Target, a cupredoxin domain-containing protein from Alicyclobacillus (possibly one domain of it): MHRKPPFLKIAQVFIPPLISLMLWGCMSMVSLRMDSGHVASLQIPPVWAQTNVRIVLRDGGIQPVQIETAAGEAVHLTVVNEGLQVHNLVIPDFYVFLPNLSAGEQTTASFTPSRAGRFPYYSDKAVNGRRQPEPGMQGTLIVR

Starting binder, a nanobody (VHH) of 112 residues: EVQLVESGGGLVQAGGSLRLSCVASGINARLENAAWYRQPPGNERDWVATIYGGNINYADSVKGRFTVSRDNAKNTLYLQMNSLEPEDTATYYCWDYYEDIWGQGTLVTVSS

In silico complex, binder last:
Amino acid sequence: MHRKPPFLKIAQVFIPPLISLMLWGCMSMVSLRMDSGHVASLQIPPVWAQTNVRIVLRDGGIQPVQIETAAGEAVHLTVVNEGLQVHNLVIPDFYVFLPNLSAGEQTTASFTPSRAGRFPYYSDKAVNGRRQPEPGMQGTLIVR
Amino acid sequence: EVQLVESGGGLVQAGGSLRLSCVASGINARLENAAWYRQPPGNERDWVATIYGGNINYADSVKGRFTVSRDNAKNTLYLQMNSLEPEDTATYYCWDYYEDIWGQGTLVTVSS
Repeated sequence: MHRKPPFLKIAQVFIPPLISLMLWGCMSMVSLRMDSGHVASLQIPPVWAQTNVRIVLRDGGIQPVQIETAAGEAVHLTVVNEGLQVHNLVIPDFYVFLPNLSAGEQTTASFTPSRAGRFPYYSDKAVNGRRQPEPGMQGTLIVR
Repeated sequence: EVQLVESGGGLVQAGGSLRLSCVASGINARLENAAWYRQPPGNERDWVATIYGGNINYADSVKGRFTVSRDNAKNTLYLQMNSLEPEDTATYYCWDYYEDIWGQGTLVTVSS
């Protein structure tokens, strides 16, 4: 009798949303009125979540204006340009230099901060042969 | 009039190695702050590695397998790719930060 458990296919449906992530105990406080079935969580933060950051660029604005992380912990950025002008993102102290993004474009980057401190991140442009932050488009990376 | 030209792409079996070159030319050609990017077929362009003032940073997916180096006399940036995997299949681009210019790319295909 090589019958599999009758729920073999249910395993598939069973993806009831990992949301009942109570399974994680306290690892994640995912609020879960949602089924998570497919909450394939590229958004699995706890071991990791505070290290996945979405940065939104707008004409004259950047969000968030502050990011907190820890030395030695990988940071995964998703950077999206929701403005109408061309923007980029740089974090010079950790050698992150993203190319220009046209309106609506996005890109990703990752880096691991090597030391604690406060470090600027910003969108910049060439002005008189030098790269300079765009007004209103600067934030602070706080590494503990 | 800065131009970047990548070369060295090709077909290689998984586990193999390949060395890419990016030659810069022009009055303001500099590879002091430059990067390698790659675009897998049908996907977005992904960051691979950056060199800035002698410091080098790598994407996690290539760390330990890829090495960037620069020959200032030849104005050339290199990407040594070892232990290649099918997921490394992409068109590889060189990018200069100060001029914000891209090369035309060189295709790398890693077969399993």

The site on the target comprises strand residues V90, Y95, F97, L98, D124, A126, R130 and R131, and loop residues P92, P99, N100 and G129. Numbering runs sequentially along each chain and follows no antibody scheme. Every structure here, and every reported effect on binding, comes from computation rather than experiment. Each candidate is built on the current lead and compared with it. The starting binder, which has no reliable predicted pose, is the first lead.

I56T, in the binder's CDR2, comes out ahead in the prediction. The candidate settles into a pose, yet T56 has no consistent contact with the target, so contacts do not explain the gain. The effect of trading a hydrophobic side chain for a small polar one may be indirect. T56 is carried forward.

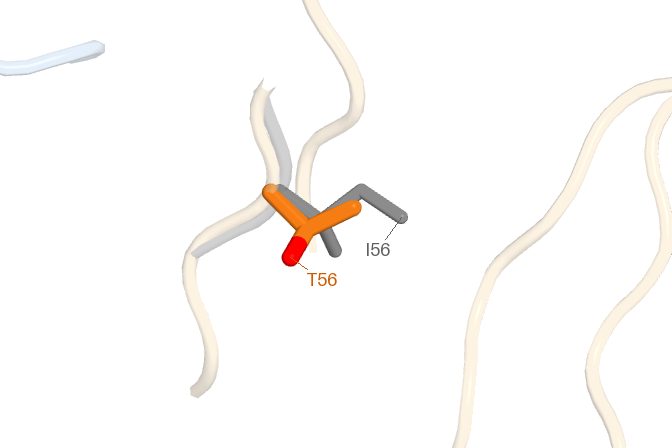
I56T, with the old binder laid onto the new pose and no target residue near enough to draw; close-ups show the old side chain in gray, the new one in orange and target residues in blue. Each close-up shows one of several predicted models, with close polar atoms joined by dashes; some don't hold up in repeat predictions, and the text doesn't count them.

Y97S, in CDR3, is disfavored by the calculation. In the current lead, binder Y97 packs against target V90, F97, D124 and R131, hydrogen bonds to D124, and makes a backbone hydrogen bond with R131. With serine there is no reliable pose. Serine keeps a hydroxyl, but probably lacks the reach and ring surface to span this mix of nonpolar and charged residues.

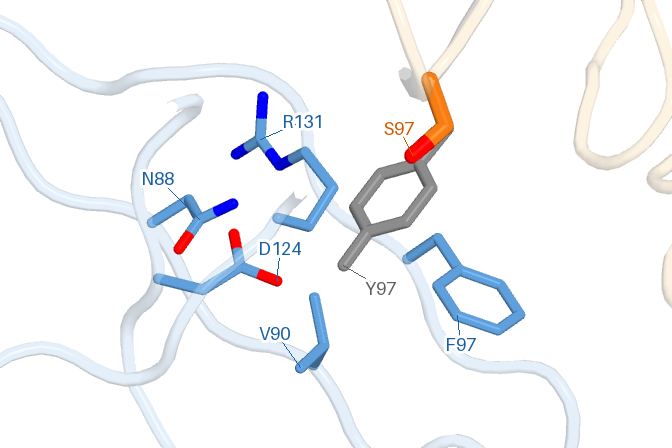
Y97S laid onto the earlier design's pose, with target N88, V90, F97, D124 and R131.

Y97K falls far behind in the prediction, and the model cannot place the candidate with confidence. Lysine could in principle pair with target D124. However, its flexible chain is a poor substitute for a ring against target V90 and F97, and its charge would sit near target R131.

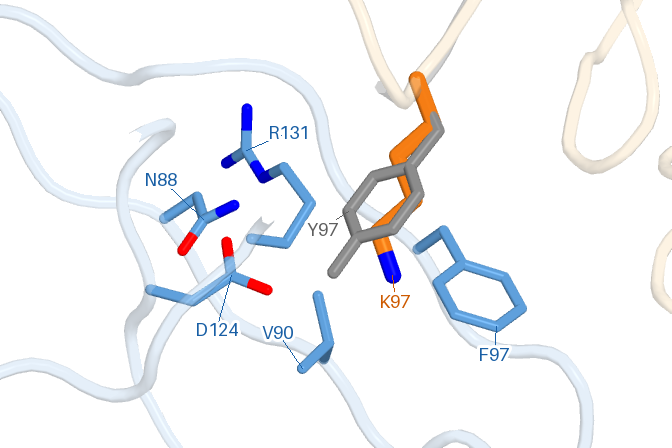
Y97K laid onto the earlier design's pose, among target N88, V90, F97, D124 and R131.

T50I in CDR2, combined with D100L in CDR3, is strongly disfavored by the calculation. Binder T50 only grazes target Y95 in the current lead, while binder D100 packs against target N100 and hydrogen bonds to it. The double mutant has no dependable pose. Leucine cannot make that side-chain hydrogen bond, which is a plausible cost, but the two mutations cannot be judged separately.

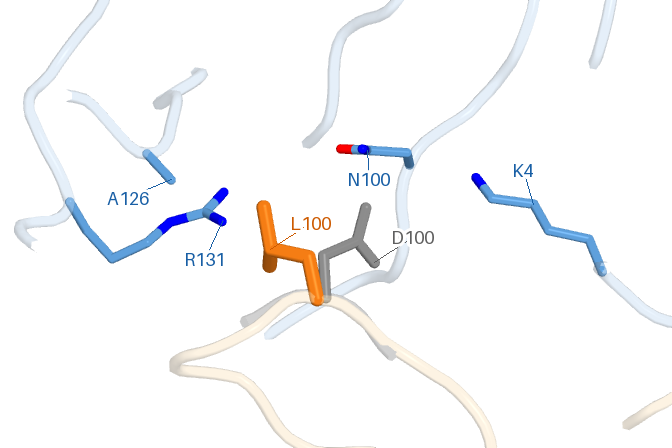
D100L laid onto the earlier design's pose, with target K4, N100, A126 and R131.

With Y97R, the candidate comes out behind in the prediction. Its pose is uncertain, so none of the tyrosine's contacts can be counted on. Arginine offers a flat end group and hydrogen bond donors for target D124, but like lysine it brings positive charge toward target R131 and has no aromatic ring.

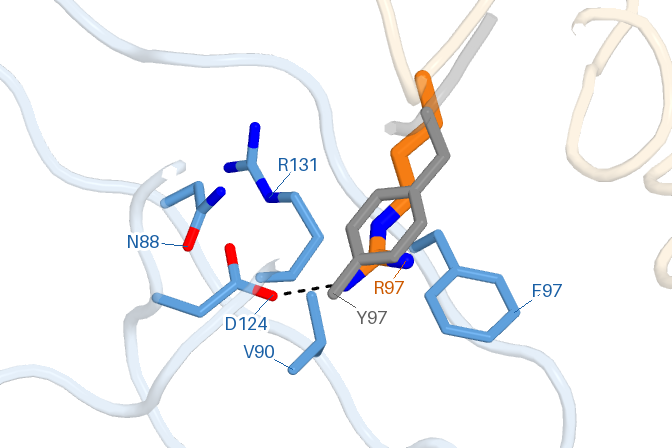
Y97R beside target N88, V90, F97, D124 and R131.

The calculation heavily disfavors Y97Q. Again no trustworthy pose emerges. Glutamine is neutral and able to hydrogen bond, so charge repulsion cannot be the whole story at binder position 97. A likelier common cause is the loss of the ring that lies against target V90, F97 and R131.

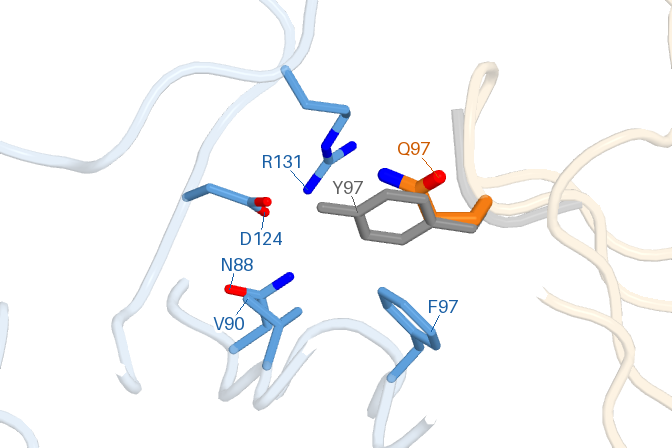
Y97Q laid onto the earlier design's pose, near target N88, V90, F97, D124 and R131.

Y98E, at the next CDR3 position, comes out behind in the prediction. Binder Y98 packs against target R131 in the current lead. Glutamate might seem a natural partner for an arginine, but the candidate has no well-defined pose, and so gives no evidence of a salt bridge. None of the mutations since I56T is kept.

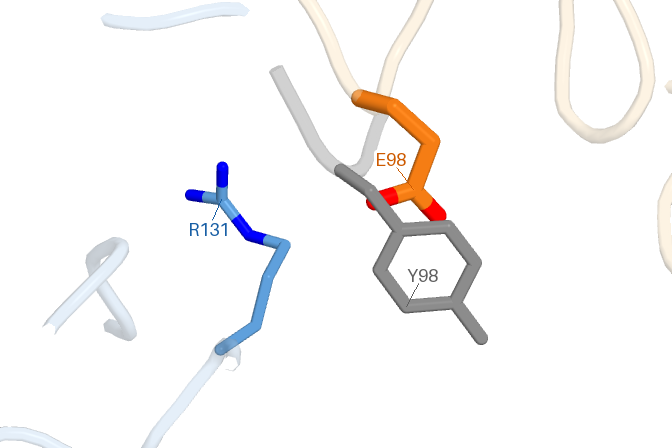
Y98E next to target R131.

Y52K and N55H, made together in CDR2, are favored by the calculation. Binder K52 packs against target Y95 and F97 as the tyrosine did, presumably using the nonpolar stretch of its side chain. Binder H55 likewise retains the asparagine's packing and hydrogen bond with target Y95. The new contact is elsewhere, a hydrogen bond from binder N57 to the backbone of target Y95. CDR2 may simply sit better along this strand, though neither mutation can be credited alone. Both join the current lead.

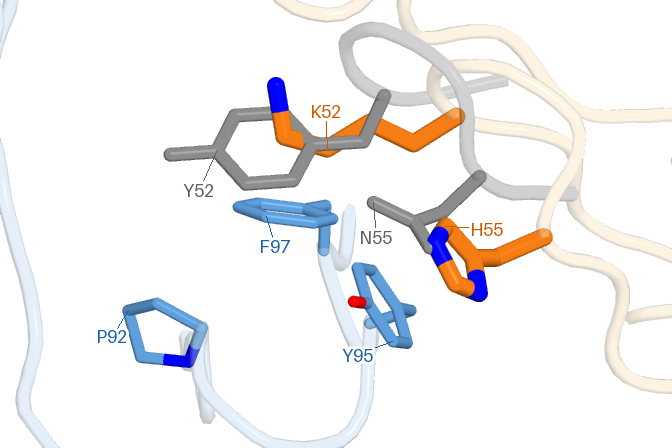
Y52K and N55H with target P92, Y95 and F97.

Y98N, in CDR3, lands far behind in the prediction. In the current lead binder Y98 only brushes target R131, and asparagine does the same, but the binder's pose shifts. The local contacts do not account for so large a loss, and the tyrosine stays.

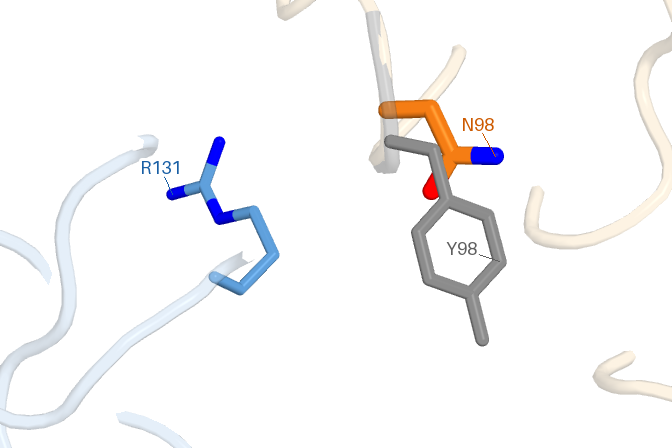
Y98N alongside target R131.

The calculation favors N33I, in CDR1. Both the old and new side chains pack against target F97, and a nonpolar isoleucine is plausibly a better neighbor for a phenyl ring than a polar amide is. Elsewhere, binder D100 gains packing against target N100, while binder W47 leaves target A109 and binder N57 loses its hydrogen bond to the target Y95 backbone. A candidate can therefore advance while giving up contacts. I33 is carried forward.

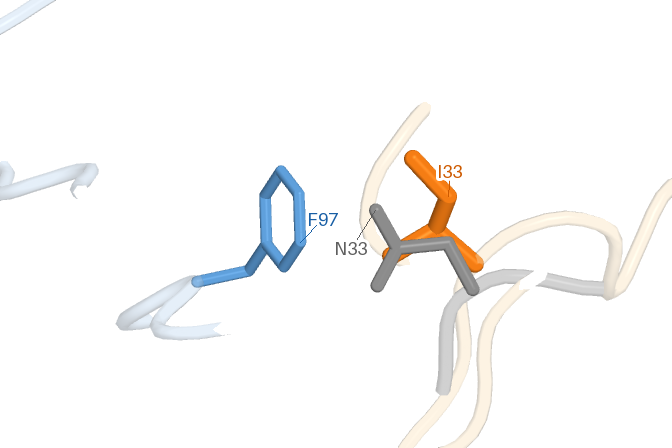
N33I against target F97.

N57W with Y58E, both in CDR2, comes out behind in the prediction. Binder N57 lightly touches target F94, Y95 and F111, whereas the tryptophan packs against target Y95. Binder position 58 has no lasting contact as either residue. Binder H55 loses its hydrogen bond to target Y95, perhaps because the bulky indole crowds it, although Y58E may also contribute. The pair is dropped.

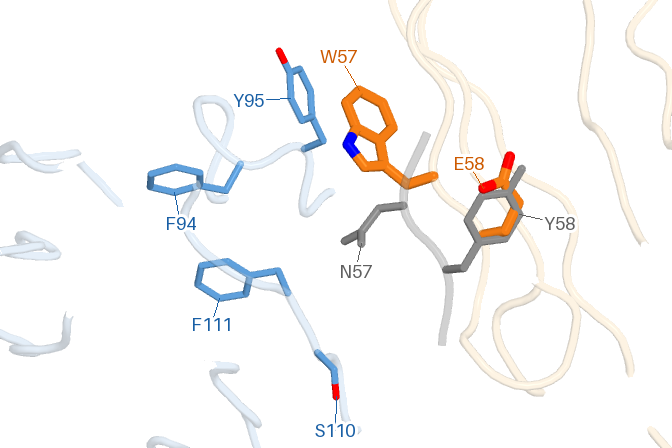
N57W and Y58E with target F94, Y95, S110 and F111.

Y98N, now made in the lead that carries I33, is favored by the calculation. Here binder Y98 hydrogen bonds to the backbone of target G129, and asparagine gives that up for a faint contact with target R131. The gains are farther away: binder W47 packs against target A109 again, binder N57 recovers its hydrogen bond to the target Y95 backbone, and binder D60 hydrogen bonds to target H76.

The same mutation was strongly disfavored before N33I, which suggests that position 98 acts through the seating of the whole binder and depends on the surrounding sequence. N98 enters the current lead.

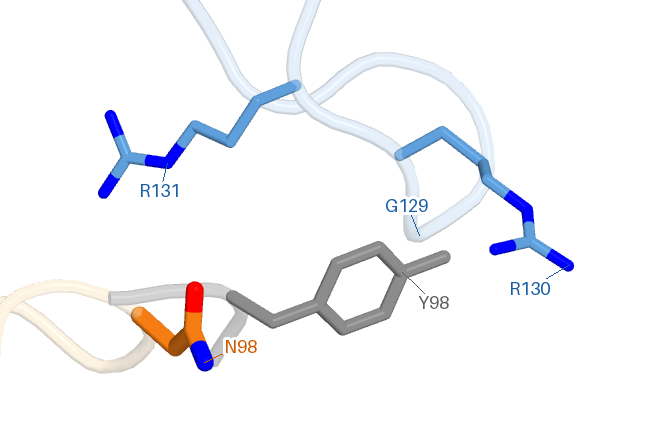
Y98N with target G129, R130 and R131.

Y97S, repeated in this background, comes out behind in the prediction. Binder Y97 still packs against target V90, F97 and R131, with its hydrogen bond to D124 and its backbone hydrogen bond to R131. Serine holds no steady contact at all. Even the backbone bond goes, suggesting that the tyrosine side chain helps hold this part of CDR3 against the target.

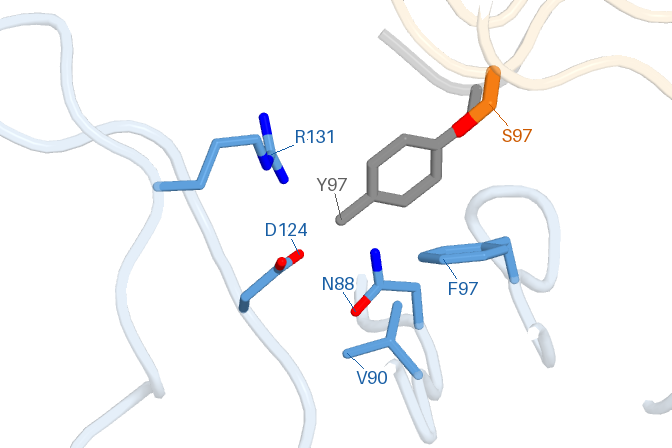
Y97S with target N88, V90, F97, D124 and R131.

T50F in CDR2, paired with W95I in CDR3, is disfavored by a wide margin in the calculation. Where binder T50 only skims target Y95, phenylalanine packs against target Y95, V96 and F97. Binder W95, however, lies against target F97, L98 and P99, and isoleucine keeps no stable contact. The pose also shifts. Losing the broad indole surface may outweigh the new packing, or the phenylalanine may itself displace the binder. Neither mutation is kept.

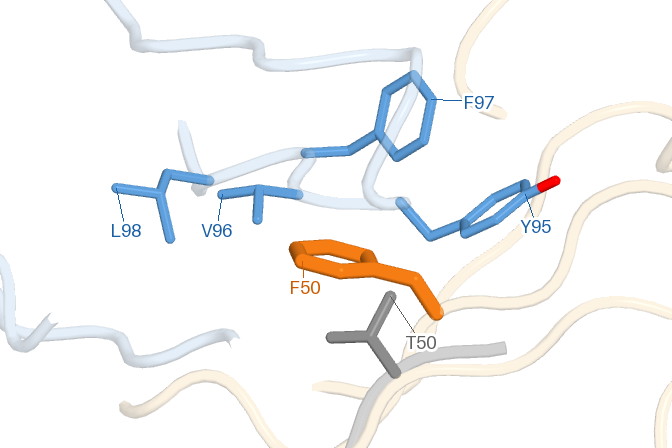
T50F beside target Y95, V96, F97 and L98.

Y97V trails far behind in the prediction. Of the tyrosine's contacts, valine keeps only the packing against target F97, and the pose moves. Binder Y37 gains a hydrogen bond to the backbone of target F97, and binder T50 packs against target Y95 and F97. Meanwhile binder W47 leaves target S110, binder K52 leaves target F97, and binder N57 loses its bond to the target Y95 backbone. Hydrophobicity alone seems insufficient at position 97, since valine is short and has no side-chain donor for target D124.

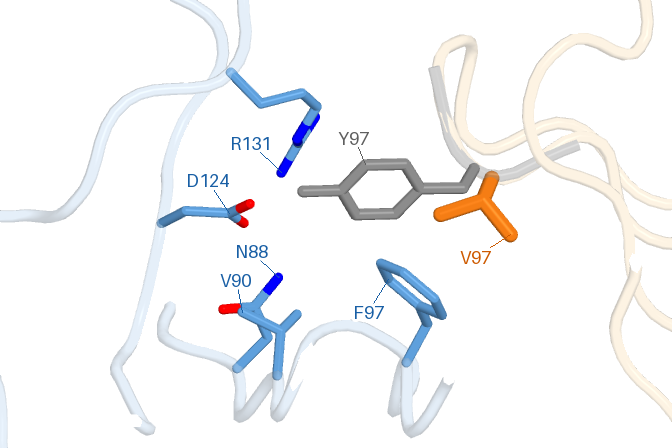
Y97V among target N88, V90, F97, D124 and R131.

The calculation disfavors W95F, made on its own in CDR3. Binder W95 spans target F97, L98 and P99, while phenylalanine reaches only P99. The hydrogen bonds from binder N57 to the target Y95 backbone and from binder D60 to target H76 also disappear. Aromatic character is preserved, so the larger surface of tryptophan is probably what matters. W95 stays.

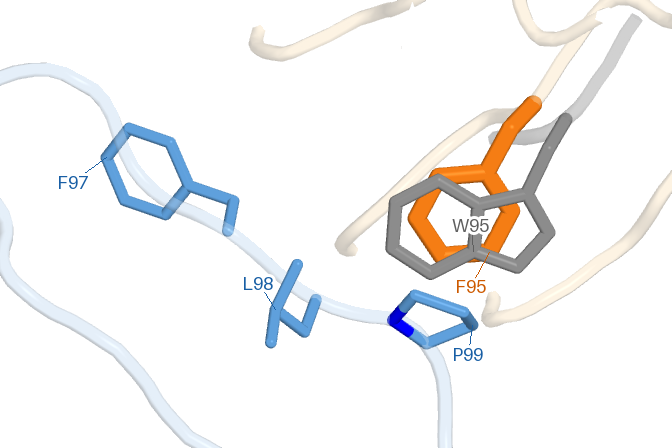
W95F with target F97, L98 and P99.

T50L in CDR2, together with E99R in CDR3, comes out ahead in the prediction. Leucine replaces the threonine's slight contact with target Y95 by packing against target F97. Binder E99 has no regular partner, and the arginine just reaches target A126 and G129. The pose shifts, with binder W47 leaving target A109 and S110 and binder H55 losing its hydrogen bond to target Y95. Extra nonpolar packing around target F97 is a reasonable explanation, but the charge reversal may contribute too. Both mutations are carried forward.

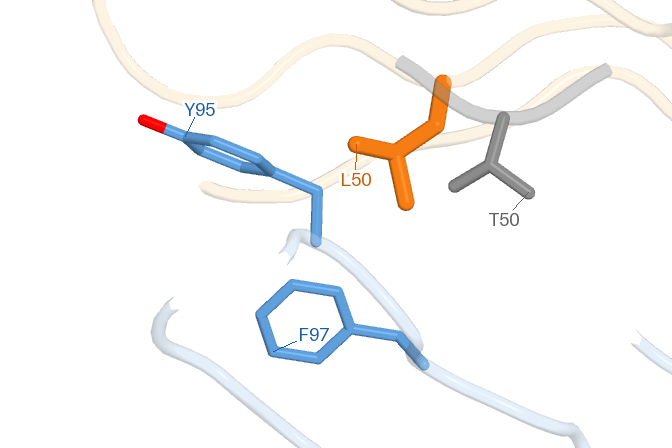
T50L with target Y95 and F97.

I33W, in CDR1, is strongly disfavored by the calculation. Tryptophan packs against target F97 as isoleucine does, but binder K52 loses its packing against target Y95. The large ring may crowd CDR2, although that change only partly explains a loss of this size. I33 is retained.

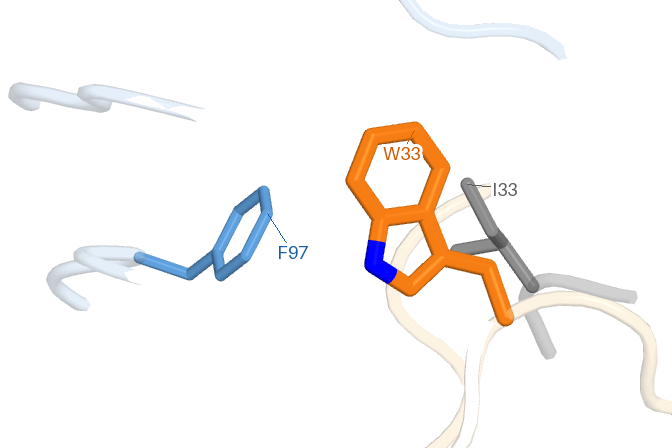
I33W against target F97.

The best design overall is the lead produced by T50L and E99R, which also carries N33I, Y52K, N55H, I56T and Y98N. It comes out far ahead of the starting binder in the prediction, and its interface is modelled with confidence.

Its sequence is: EVQLVESGGGLVQAGGSLRLSCVASGINARLEIAAWYRQPPGNERDWVALIKGGHTNYADSVKGRFTVSRDNAKNTLYLQMNSLEPEDTATYYCWDYNRDIWGQGTLVTVSS

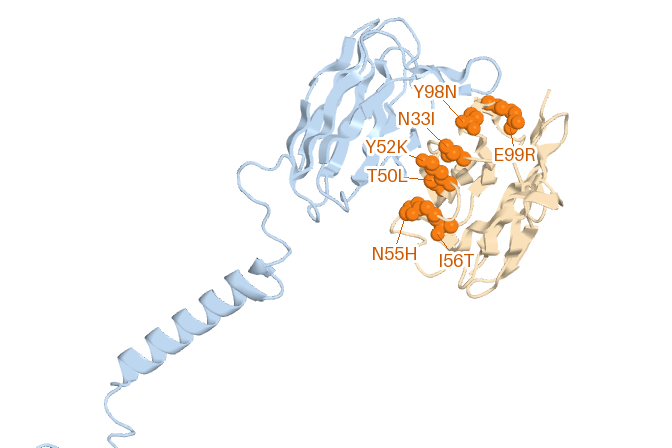
The whole final complex, with the target in pale blue, the binder in pale orange and the side chains that differ from the start as orange spheres.

The predictions favor a binder that surrounds target F97 with nonpolar surface, supplied here by binder I33, L50, K52, W95 and Y97. Binder K52 and H55 cover target Y95, while binder W95 and the framework residues Y37 and W102 pack against target P99. Polar contacts complete the interface: binder Y97 hydrogen bonds to target D124 and, through the backbone, to R131, and binder D100 hydrogen bonds to target N100.

The clearest predicted preferences are for tyrosine at binder position 97, which combines a ring with a far-reaching hydroxyl, and for tryptophan at 95, which offers a broad flat surface. Position 33 does best with a medium-sized hydrophobic side chain. Leucine at 50, lysine at 52, histidine at 55 and arginine at 99 are favored only as members of pairs, and the case for keeping a hydrogen-bonding residue at 100 also rests on a double mutant. Threonine at 56 and asparagine at 98 are favored without firm contacts of their own, the latter only in the background carrying I33.

The calculations argue against small, aliphatic, amide or positively charged replacements for binder Y97, against shrinking W95, and against tryptophan at 33. They give no support to glutamate at 98 as a partner for target R131, or to the pairing of N57W with Y58E. Added bulk is not favored for its own sake, and a mutation that scores poorly in one background can be worth retesting in another.